# A minibinder for a DUF4911 protein from Calditrichota

The target was a DUF4911 domain-containing protein from Calditrichota, and the sequence used may represent a single domain. Its binding site combined a helical stretch bearing aromatic and sulfur-containing side chains with neighbouring strands and loops, which carried several charged groups.

Target sequence: MQNLIKEMQKVKVYELEPQQLDDLLASAEIIFERDTLISGFIRILKYNNYFITQETTDKNKVVLRLYKSEEEARALVNDHLDTYDQMWDGCGCRVDYYA

Starting sequence of the 94-residue minibinder: SSNFPLFPREDVEKMSDEELRREFRILFEEVKELPSFFIAVNLYAIIKELIERMSKEEAREFLERIIRELEKEDGEAYKIYVQFLKGLLARVNQ

The predicted pose of the binder on its target:
């Protein structure tokens, strides 16, 4: 985990090998997760004082972003989730995504 | 590694027309390769801002073109995303 954090500090976006995802999820605390129809689960992970957003894309890539604080990570995720909810409301095609 | 930007809505609203069109081109190509949640949502915010700056006729043509291109892609994520864009198109047509 600490080597991953060091590498993530060098870039804006870090691509994790898909086979490493289970180890990542076992090493960090999942403090937020939501299943999406677009790209599976999105998550906020906590490891020590680090906060990481994680998504898995349709192309089976795992994409990580590092944040300075929980507040920053949640703010960005919530902003995107607000847009996502508006996307559903605007189309009139909402499925029972949470059930 | 992929370098796809994330912008909160307030940053998108502050972009110039040239910045919006640049980010649109980047994200639109990315979503055709990689329909991720963050990419798709950011692209939607950019499209929404662009069409608010267009005439109704320009916005309709822009959305119809994007929808036609994404309908060529296979996958449930693209079908869902096309429905989101059709929602925008319906509002333009009001």
């Amino acid at each position: 985990m600490q080597n991953l954090i060091k590498e993530m500090q060098k870039v804006k976006v870090y691509e994790l090998e898909p086979q490493q995802l289970d180890d990542l999820l076992a090493s960090a605390e999942i403090i937020f997760e939501r299943d999406t129809l677009i790209s599976g689960f999105i998550r906020i992970l906590k490891y020590n004082n680090y906060f990481i957003t994680q998504e898995t894309t349709d192309k089976n890539k795992v994409v990580l972003r590092l944040y300075k604080s929980e507040e920053e990570a949640r703010a960005l995720v919530n902003d995107h989730l607000d847009t996502y909810d508006q996307m559903w409301d605007g189309c009139g095609c909402r499925v029972d995504y949470y059930a | 590694s992929s370098n796809f930007p994330l912008f909160p809505r307030e940053d998108v609203e502050k972009m110039s027309d040239e910045e919006l069109r640049r980010e649109f081109r980047i994200l639109f190509e990315e979503v055709k390769e990689l329909p991720s949640f963050f990419i798709a949502v950011n692209l939607y915010a950019i499209i929404k801002e662009l069409i608010e700056r267009m005439s109704k006729e320009e916005a309709r043509e822009f959305l119809e073109r994007i929808i036609r291109e994404l309908e060529k892609e296979d996958g449930e994520a693209y079908k869902i995303y096309v429905q989101f864009l059709k929602g925008l198109l319906a509002r333009v047509n009001q």

All structures and outcomes described here were predicted by a structural model and, although plausible, remain unverified by experiment. Each variant was compared with its parent sequence, the best design up to that point. All substitutions were in the binder, and target residues are identified as such.

## Phe37 to Met, Tyr44 to Ile and Phe84 to Val

Binder Phe37, in helix 3, lay among target Thr36, Ile42, His80, Leu81 and Tyr84. Binder Tyr44 touched target Met87, while Phe84, in helix 5, met target Tyr84, Met87, Trp88 and Cys91. With all three replaced, computed binding went down sharply. No reliable complex was predicted, possibly because the smaller side chains could not fill the space left by three rings.

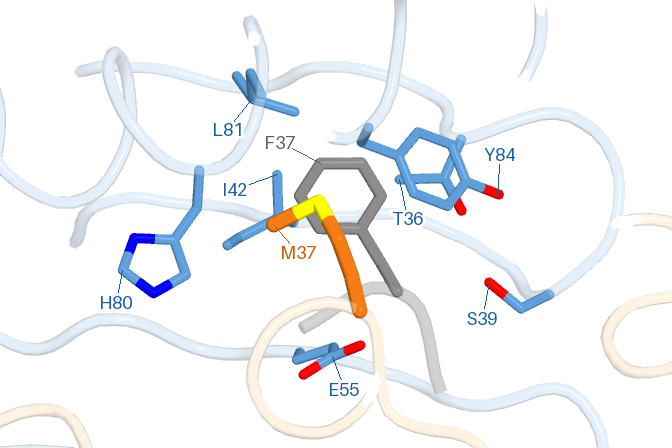
Phe37 to Met near target Ile42, His80 and Tyr84, with the old side chain gray, the new one orange and target residues blue. Throughout, dashed lines are the polar contacts of just the one model drawn; the description keeps to bonds found in a majority of the models.

## Arg9 to His and Val41 to Ile

Binder Arg9 formed hydrogen bonds with target Asp79 and Thr83, and Val41 sat among target His80, Thr83, Tyr84 and Met87. Computed binding went down in this variant. Both new residues kept the same partners, so the contacts did not explain the decline.

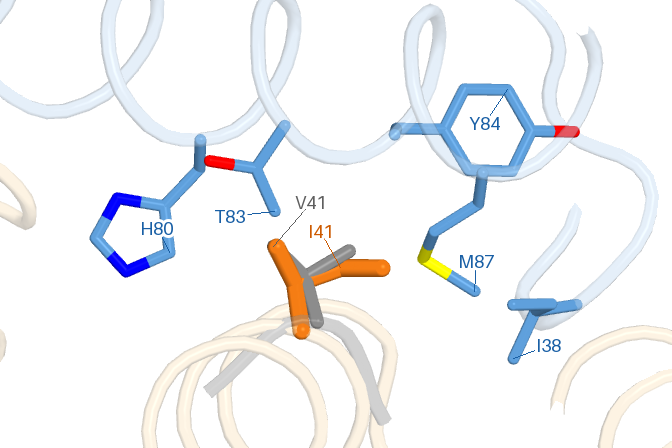
Val41 to Ile among target His80, Thr83, Tyr84 and Met87.

## Phe38 to Asn and Gln83 to Met

The ring of binder Phe38 rested against target Glu55, Val77 and His80, while Gln83 touched target Cys93. The two substitutions sent computed binding far down, leaving no dependable binding geometry. Exchanging a large nonpolar ring for a small amide was a plausible cause, though its effect was not isolated.

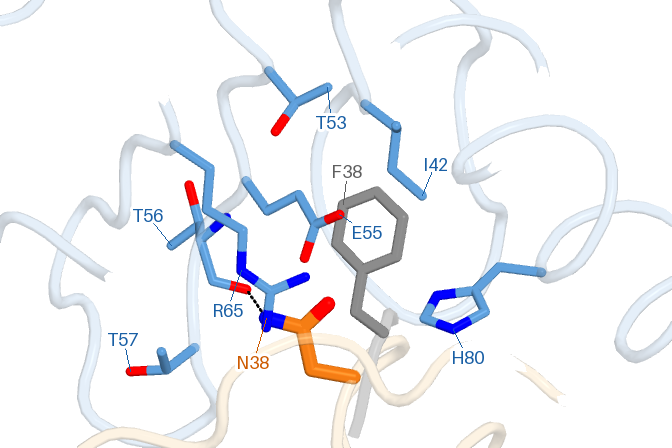
Phe38 to Asn near target Ile42, Glu55 and His80.

## Ala40 to Arg and Phe84 to Tyr

Binder Ala40 had no consistent partner, whereas Phe84 occupied the nonpolar patch around target Met87 and Trp88. Computed binding went down steeply. Arg40 gained a hydrogen bond to target Ser39, but the new tyrosine lost touch with target Tyr84, and binder Leu34 left target Thr57 and Lys61. Either the added hydroxyl or the bulky arginine may have shifted the binder.

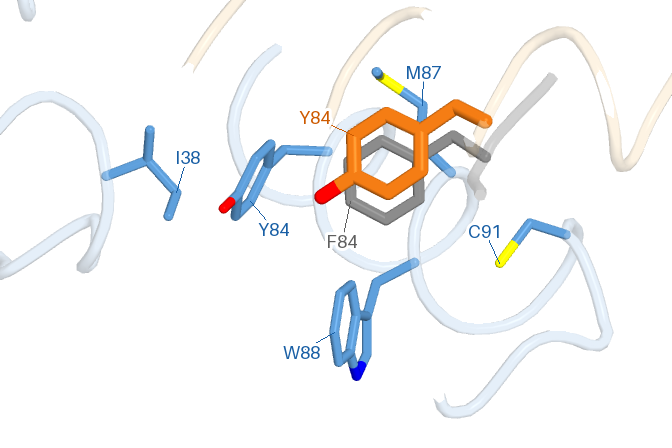
Phe84 to Tyr beside target Tyr84, Met87, Trp88 and Cys91.

## Phe7 to Asn and Phe84 to Trp

Binder Phe7 only grazed target Asp79 and His80, and its substitution accompanied a larger ring at position 84, facing target Trp88. Computed binding was essentially unchanged, and the parent sequence was retained. Asn7 formed a hydrogen bond with target Asp79, while Trp84 kept the partners of phenylalanine and added target Ile38. The patch apparently had room for an indole, although opposing effects could have cancelled.

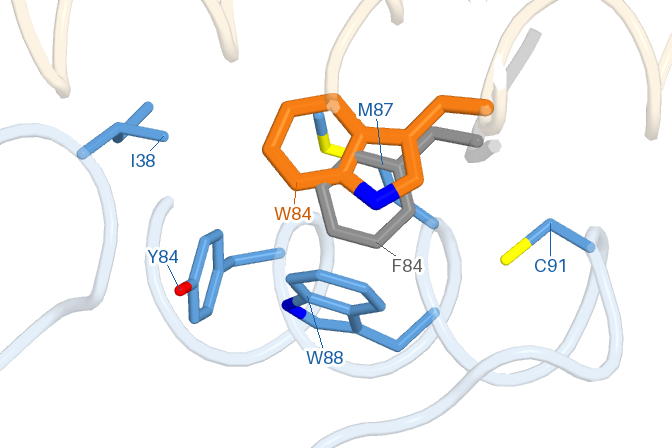
Phe84 to Trp beside target Ile38, Tyr84, Met87 and Trp88.

## Phe4 to Tyr and Gln83 to Lys

In the binder's N-terminal loop, Phe4 lay against target Arg65; in helix 5, Gln83 met target Cys93. Computed binding went up, and both substitutions entered the parent sequence. Tyr4 made a backbone hydrogen bond with target Arg65, while Lys83 kept the cysteine contact and formed a hydrogen bond with target Tyr97. Either new bond could have helped secure the interface.

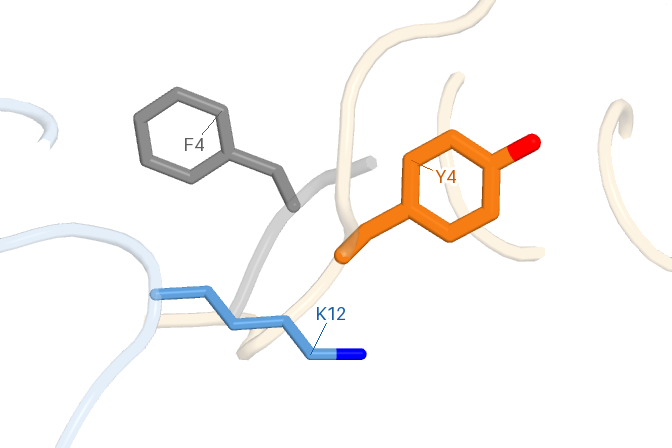
Phe4 to Tyr near target Lys12, with the earlier binder superimposed on the new pose.

## Asp74 to Ala and Tyr81 to Lys

Binder Asp74 made no lasting contact, and Tyr81 leaned on target Met87. Replacing them brought computed binding down. Lys81 formed a salt bridge with target Asp58 in place of the methionine contact, and binder Phe84 parted from target Tyr84. The ion pair may have been poor compensation for the lost nonpolar packing.

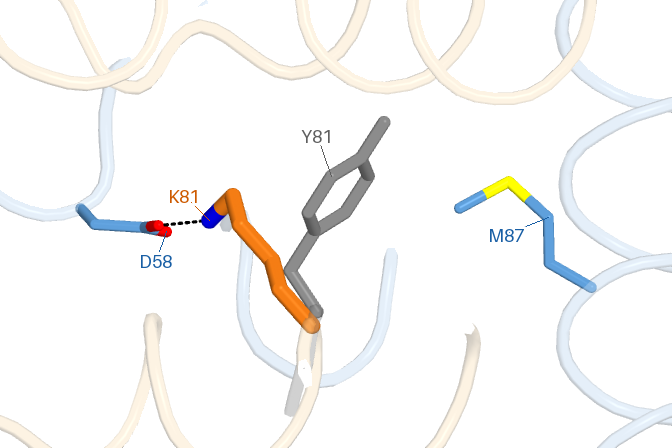
Tyr81 to Lys with target Asp58 and Met87.

## Tyr4 to Phe and Val41 to Ala

This variant reverted binder Tyr4, which bonded to target Arg65, and shortened Val41, which met four residues of the target's helical stretch. Computed binding went down. Phe4 scarcely reached the arginine, and Ala41 lost target Tyr84 and Met87. Hydrogen bonds to target His80 and Thr83 also disappeared, suggesting that an underfilled position 41 loosened its surroundings, though the reversion may have contributed.

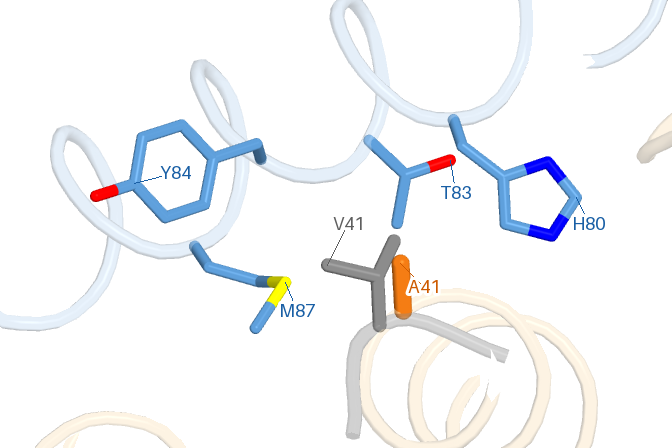
Val41 to Ala with target His80, Thr83, Tyr84 and Met87.

## Pro35 to Gly, Glu73 to Met and Glu76 to Lys

Binder Pro35, in the loop before helix 3, touched target Lys59. Binder Glu73 had no regular partner, and Glu76 brushed target Asp58 and Tyr97. With these substitutions computed binding went up, and all three were carried forward.

Gly35 formed a hydrogen bond between its main chain and that of target Asp58, and binder Leu34 gained a backbone hydrogen bond with target Thr57. Binder Met73 and Lys76 made only marginal contacts. The flexibility of glycine may have let the two loops pair, while removing two negative charges may have eased repulsion from target Asp58.

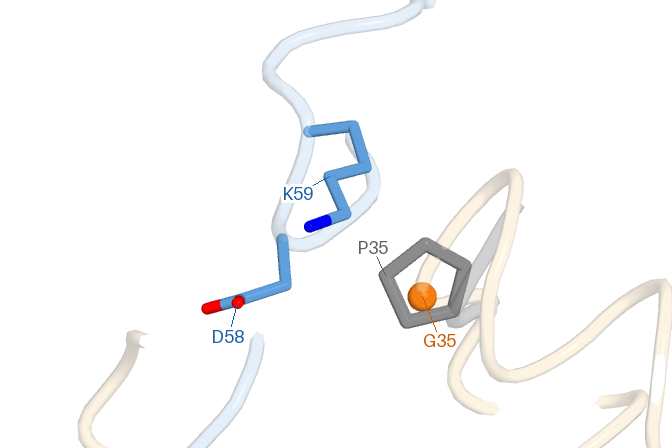
Pro35 to Gly beside target Asp58 and Lys59.

## Tyr4 to Trp and Phe38 to Asn

In the new parent sequence, Tyr4 bonded to target Arg65, and Phe38 contacted target Ile42, Glu55, Val77 and His80. Computed binding went down by a wide margin. Trp4 lost the arginine bond, and Asn38 formed hydrogen bonds with target Glu55 and His80 but missed both aliphatic residues. Polar bonds seemed unable to replace the burial of a ring.

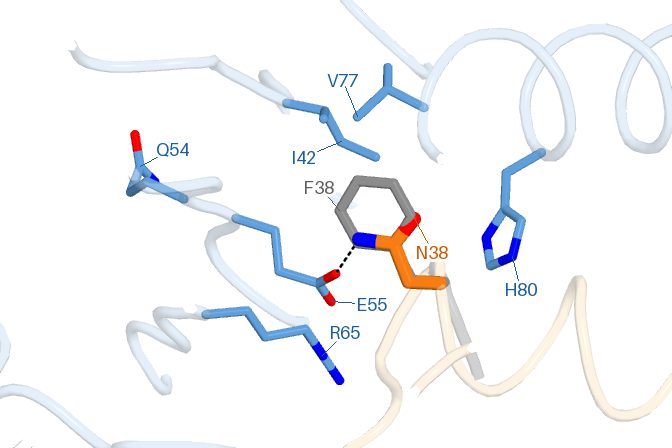
Phe38 to Asn among target Ile42, Glu55, Val77 and His80.

## Leu34 to Glu, Phe38 to Trp and Asn42 to Ser

Binder Leu34 lay along target Thr57, Lys59 and Lys61, while Phe38 and Asn42 both engaged target His80, the latter through a hydrogen bond. The three substitutions took computed binding down. Although Glu34 formed a salt bridge with target Lys61, Trp38 lost target Ile42 and Ser42 hardly reached the histidine. A poorer fit around that histidine may have outweighed the new charge pair.

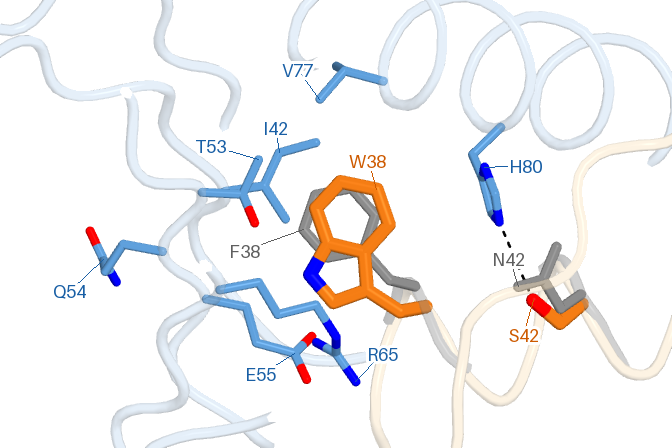
Phe38 to Trp and Asn42 to Ser near target Ile42, Glu55, Val77 and His80.

## Pro8 to Asp and Arg9 to Glu

Binder Pro8 rested on target Leu76. In this parent sequence, Arg9 made a salt bridge with target Asp82 as well as its two hydrogen bonds. Computed binding went down when both became acidic. Asp8 touched target Asp79 instead of the leucine, and Glu9 lay near the same carboxylate, having lost target Asp82 and Thr83. Repulsion between like charges was a likely contributor.

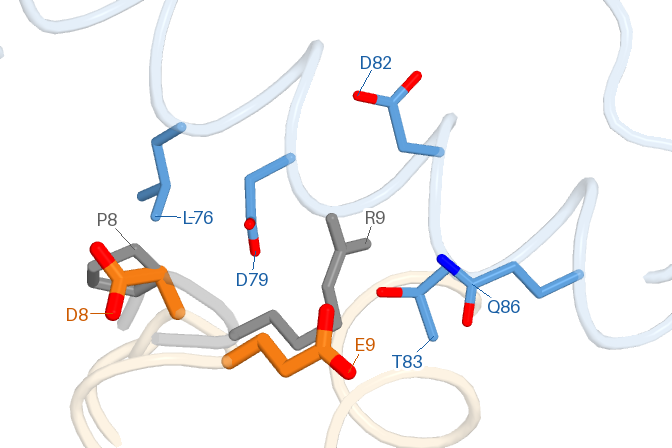
Pro8 to Asp and Arg9 to Glu near target Leu76, Asp79, Asp82 and Thr83.

## Pro8 to Glu, Arg9 to Gln and Tyr44 to Phe

The same binder pair, facing target Leu76 and Asp82, was altered together with Tyr44, a neighbour of target Met87. Computed binding went down greatly, and the binder could not be placed with confidence. Losing a positive charge and adding a negative one near the target's aspartates may have mattered, as may the missing tyrosine hydroxyl.

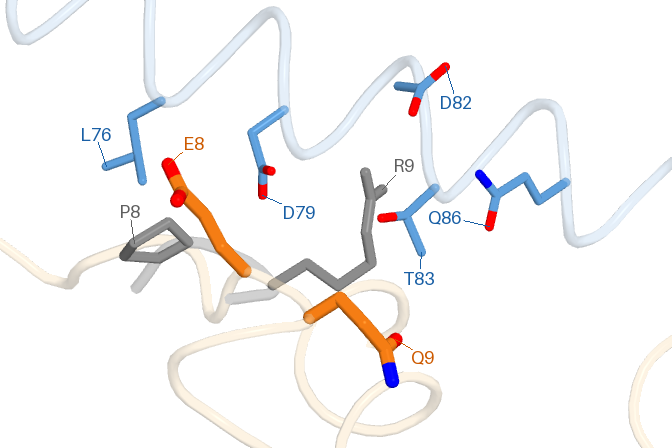
Pro8 to Glu and Arg9 to Gln, superimposed on the parent pose, near target Leu76, Asp79 and Asp82.

## Leu6 to Met, Phe38 to Leu and Arg91 to Lys

Binder Leu6 touched target Arg65, Leu76 and His80, Phe38 sat against the same histidine, and Arg91 skimmed target Gly90. Here computed binding went far down. Met6 lost target Leu76, Leu38 lost target Glu55 and Val77, and Lys91 remained peripheral. Binder Gly35 and Asn42 also lost their hydrogen bonds, suggesting that side-chain shape mattered as well as hydrophobicity.

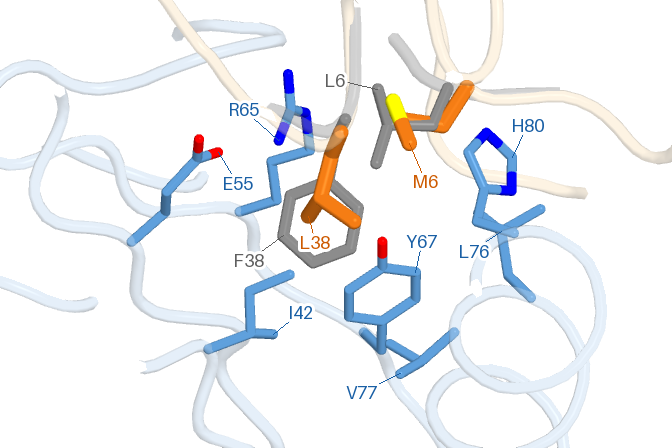
Leu6 to Met and Phe38 to Leu near target Ile42, Arg65, Leu76 and His80.

## Tyr44 to Leu, Lys48 to Glu and Ala77 to Gly

Binder Tyr44 met target Met87, Lys48 just reached target Gln86, and Ala77 abutted target Asp58. Computed binding went down sharply, and no trustworthy complex emerged. Loss of the ring or weakening of helix 5 by glycine could have been responsible, but there were no reliable contacts to decide the matter.

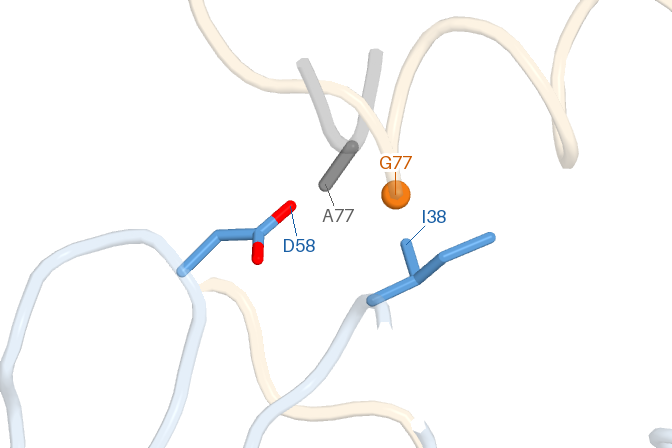
Ala77 to Gly near target Ile38 and Asp58.

## Phe7 to Glu, Lys32 to Leu and Phe84 to Leu

Binder Phe7 lightly touched the surface around target Asp79, and Lys32 grazed target Lys59, whereas Phe84 retained its four partners. These substitutions drove computed binding steeply down. Glu7 and Leu32 stayed at the fringe, and Leu84 kept only target Met87. The smaller side chain probably covered too little of the patch, though it was not tested alone.

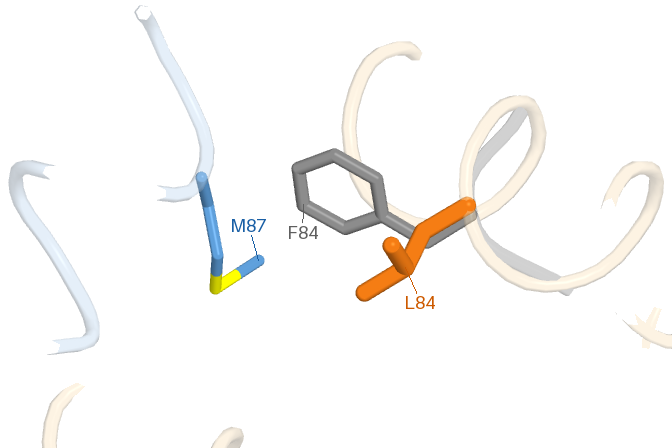
Phe84 to Leu beside target Met87, with the earlier binder superimposed on the new pose.

## The resulting design and the target's preferences

The best design combined Phe4 to Tyr and Gln83 to Lys with Pro35 to Gly, Glu73 to Met and Glu76 to Lys. Its computed binding was far above that of the starting sequence, and its interface was confidently predicted.

Final sequence: SSNYPLFPREDVEKMSDEELRREFRILFEEVKELGSFFIAVNLYAIIKELIERMSKEEAREFLERIIRELEKMDGKAYKIYVKFLKGLLARVNQ

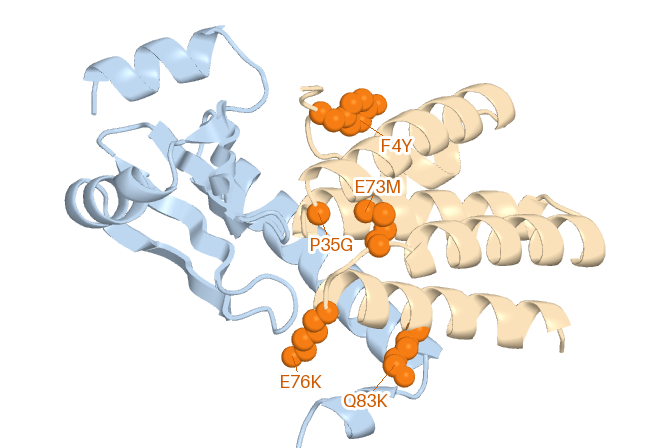
The final complex, with the target pale blue, the binder pale orange and side chains that differ from the start as orange spheres.

Because substitutions always came in groups, preferences at single positions remained inferences. The predictions favored a nonpolar centre, with binder Phe37 and Phe38 between the target's strands and helical stretch, Val41 against target His80 and Tyr84, and tyrosines at binder positions 44 and 81 against target Met87. Binder position 84 suited phenylalanine, or possibly tryptophan.

Around this centre, they favored Arg9 facing the target's aspartates, Asn42 bonded to target His80, and a flexible Gly35 beside target Asp58, with Tyr4 and Lys83 at the edges. They disfavored acidic residues at binder positions 8 and 9, resizing Val41, and replacing the central rings with aliphatic or polar side chains, even where a new hydrogen bond or salt bridge resulted.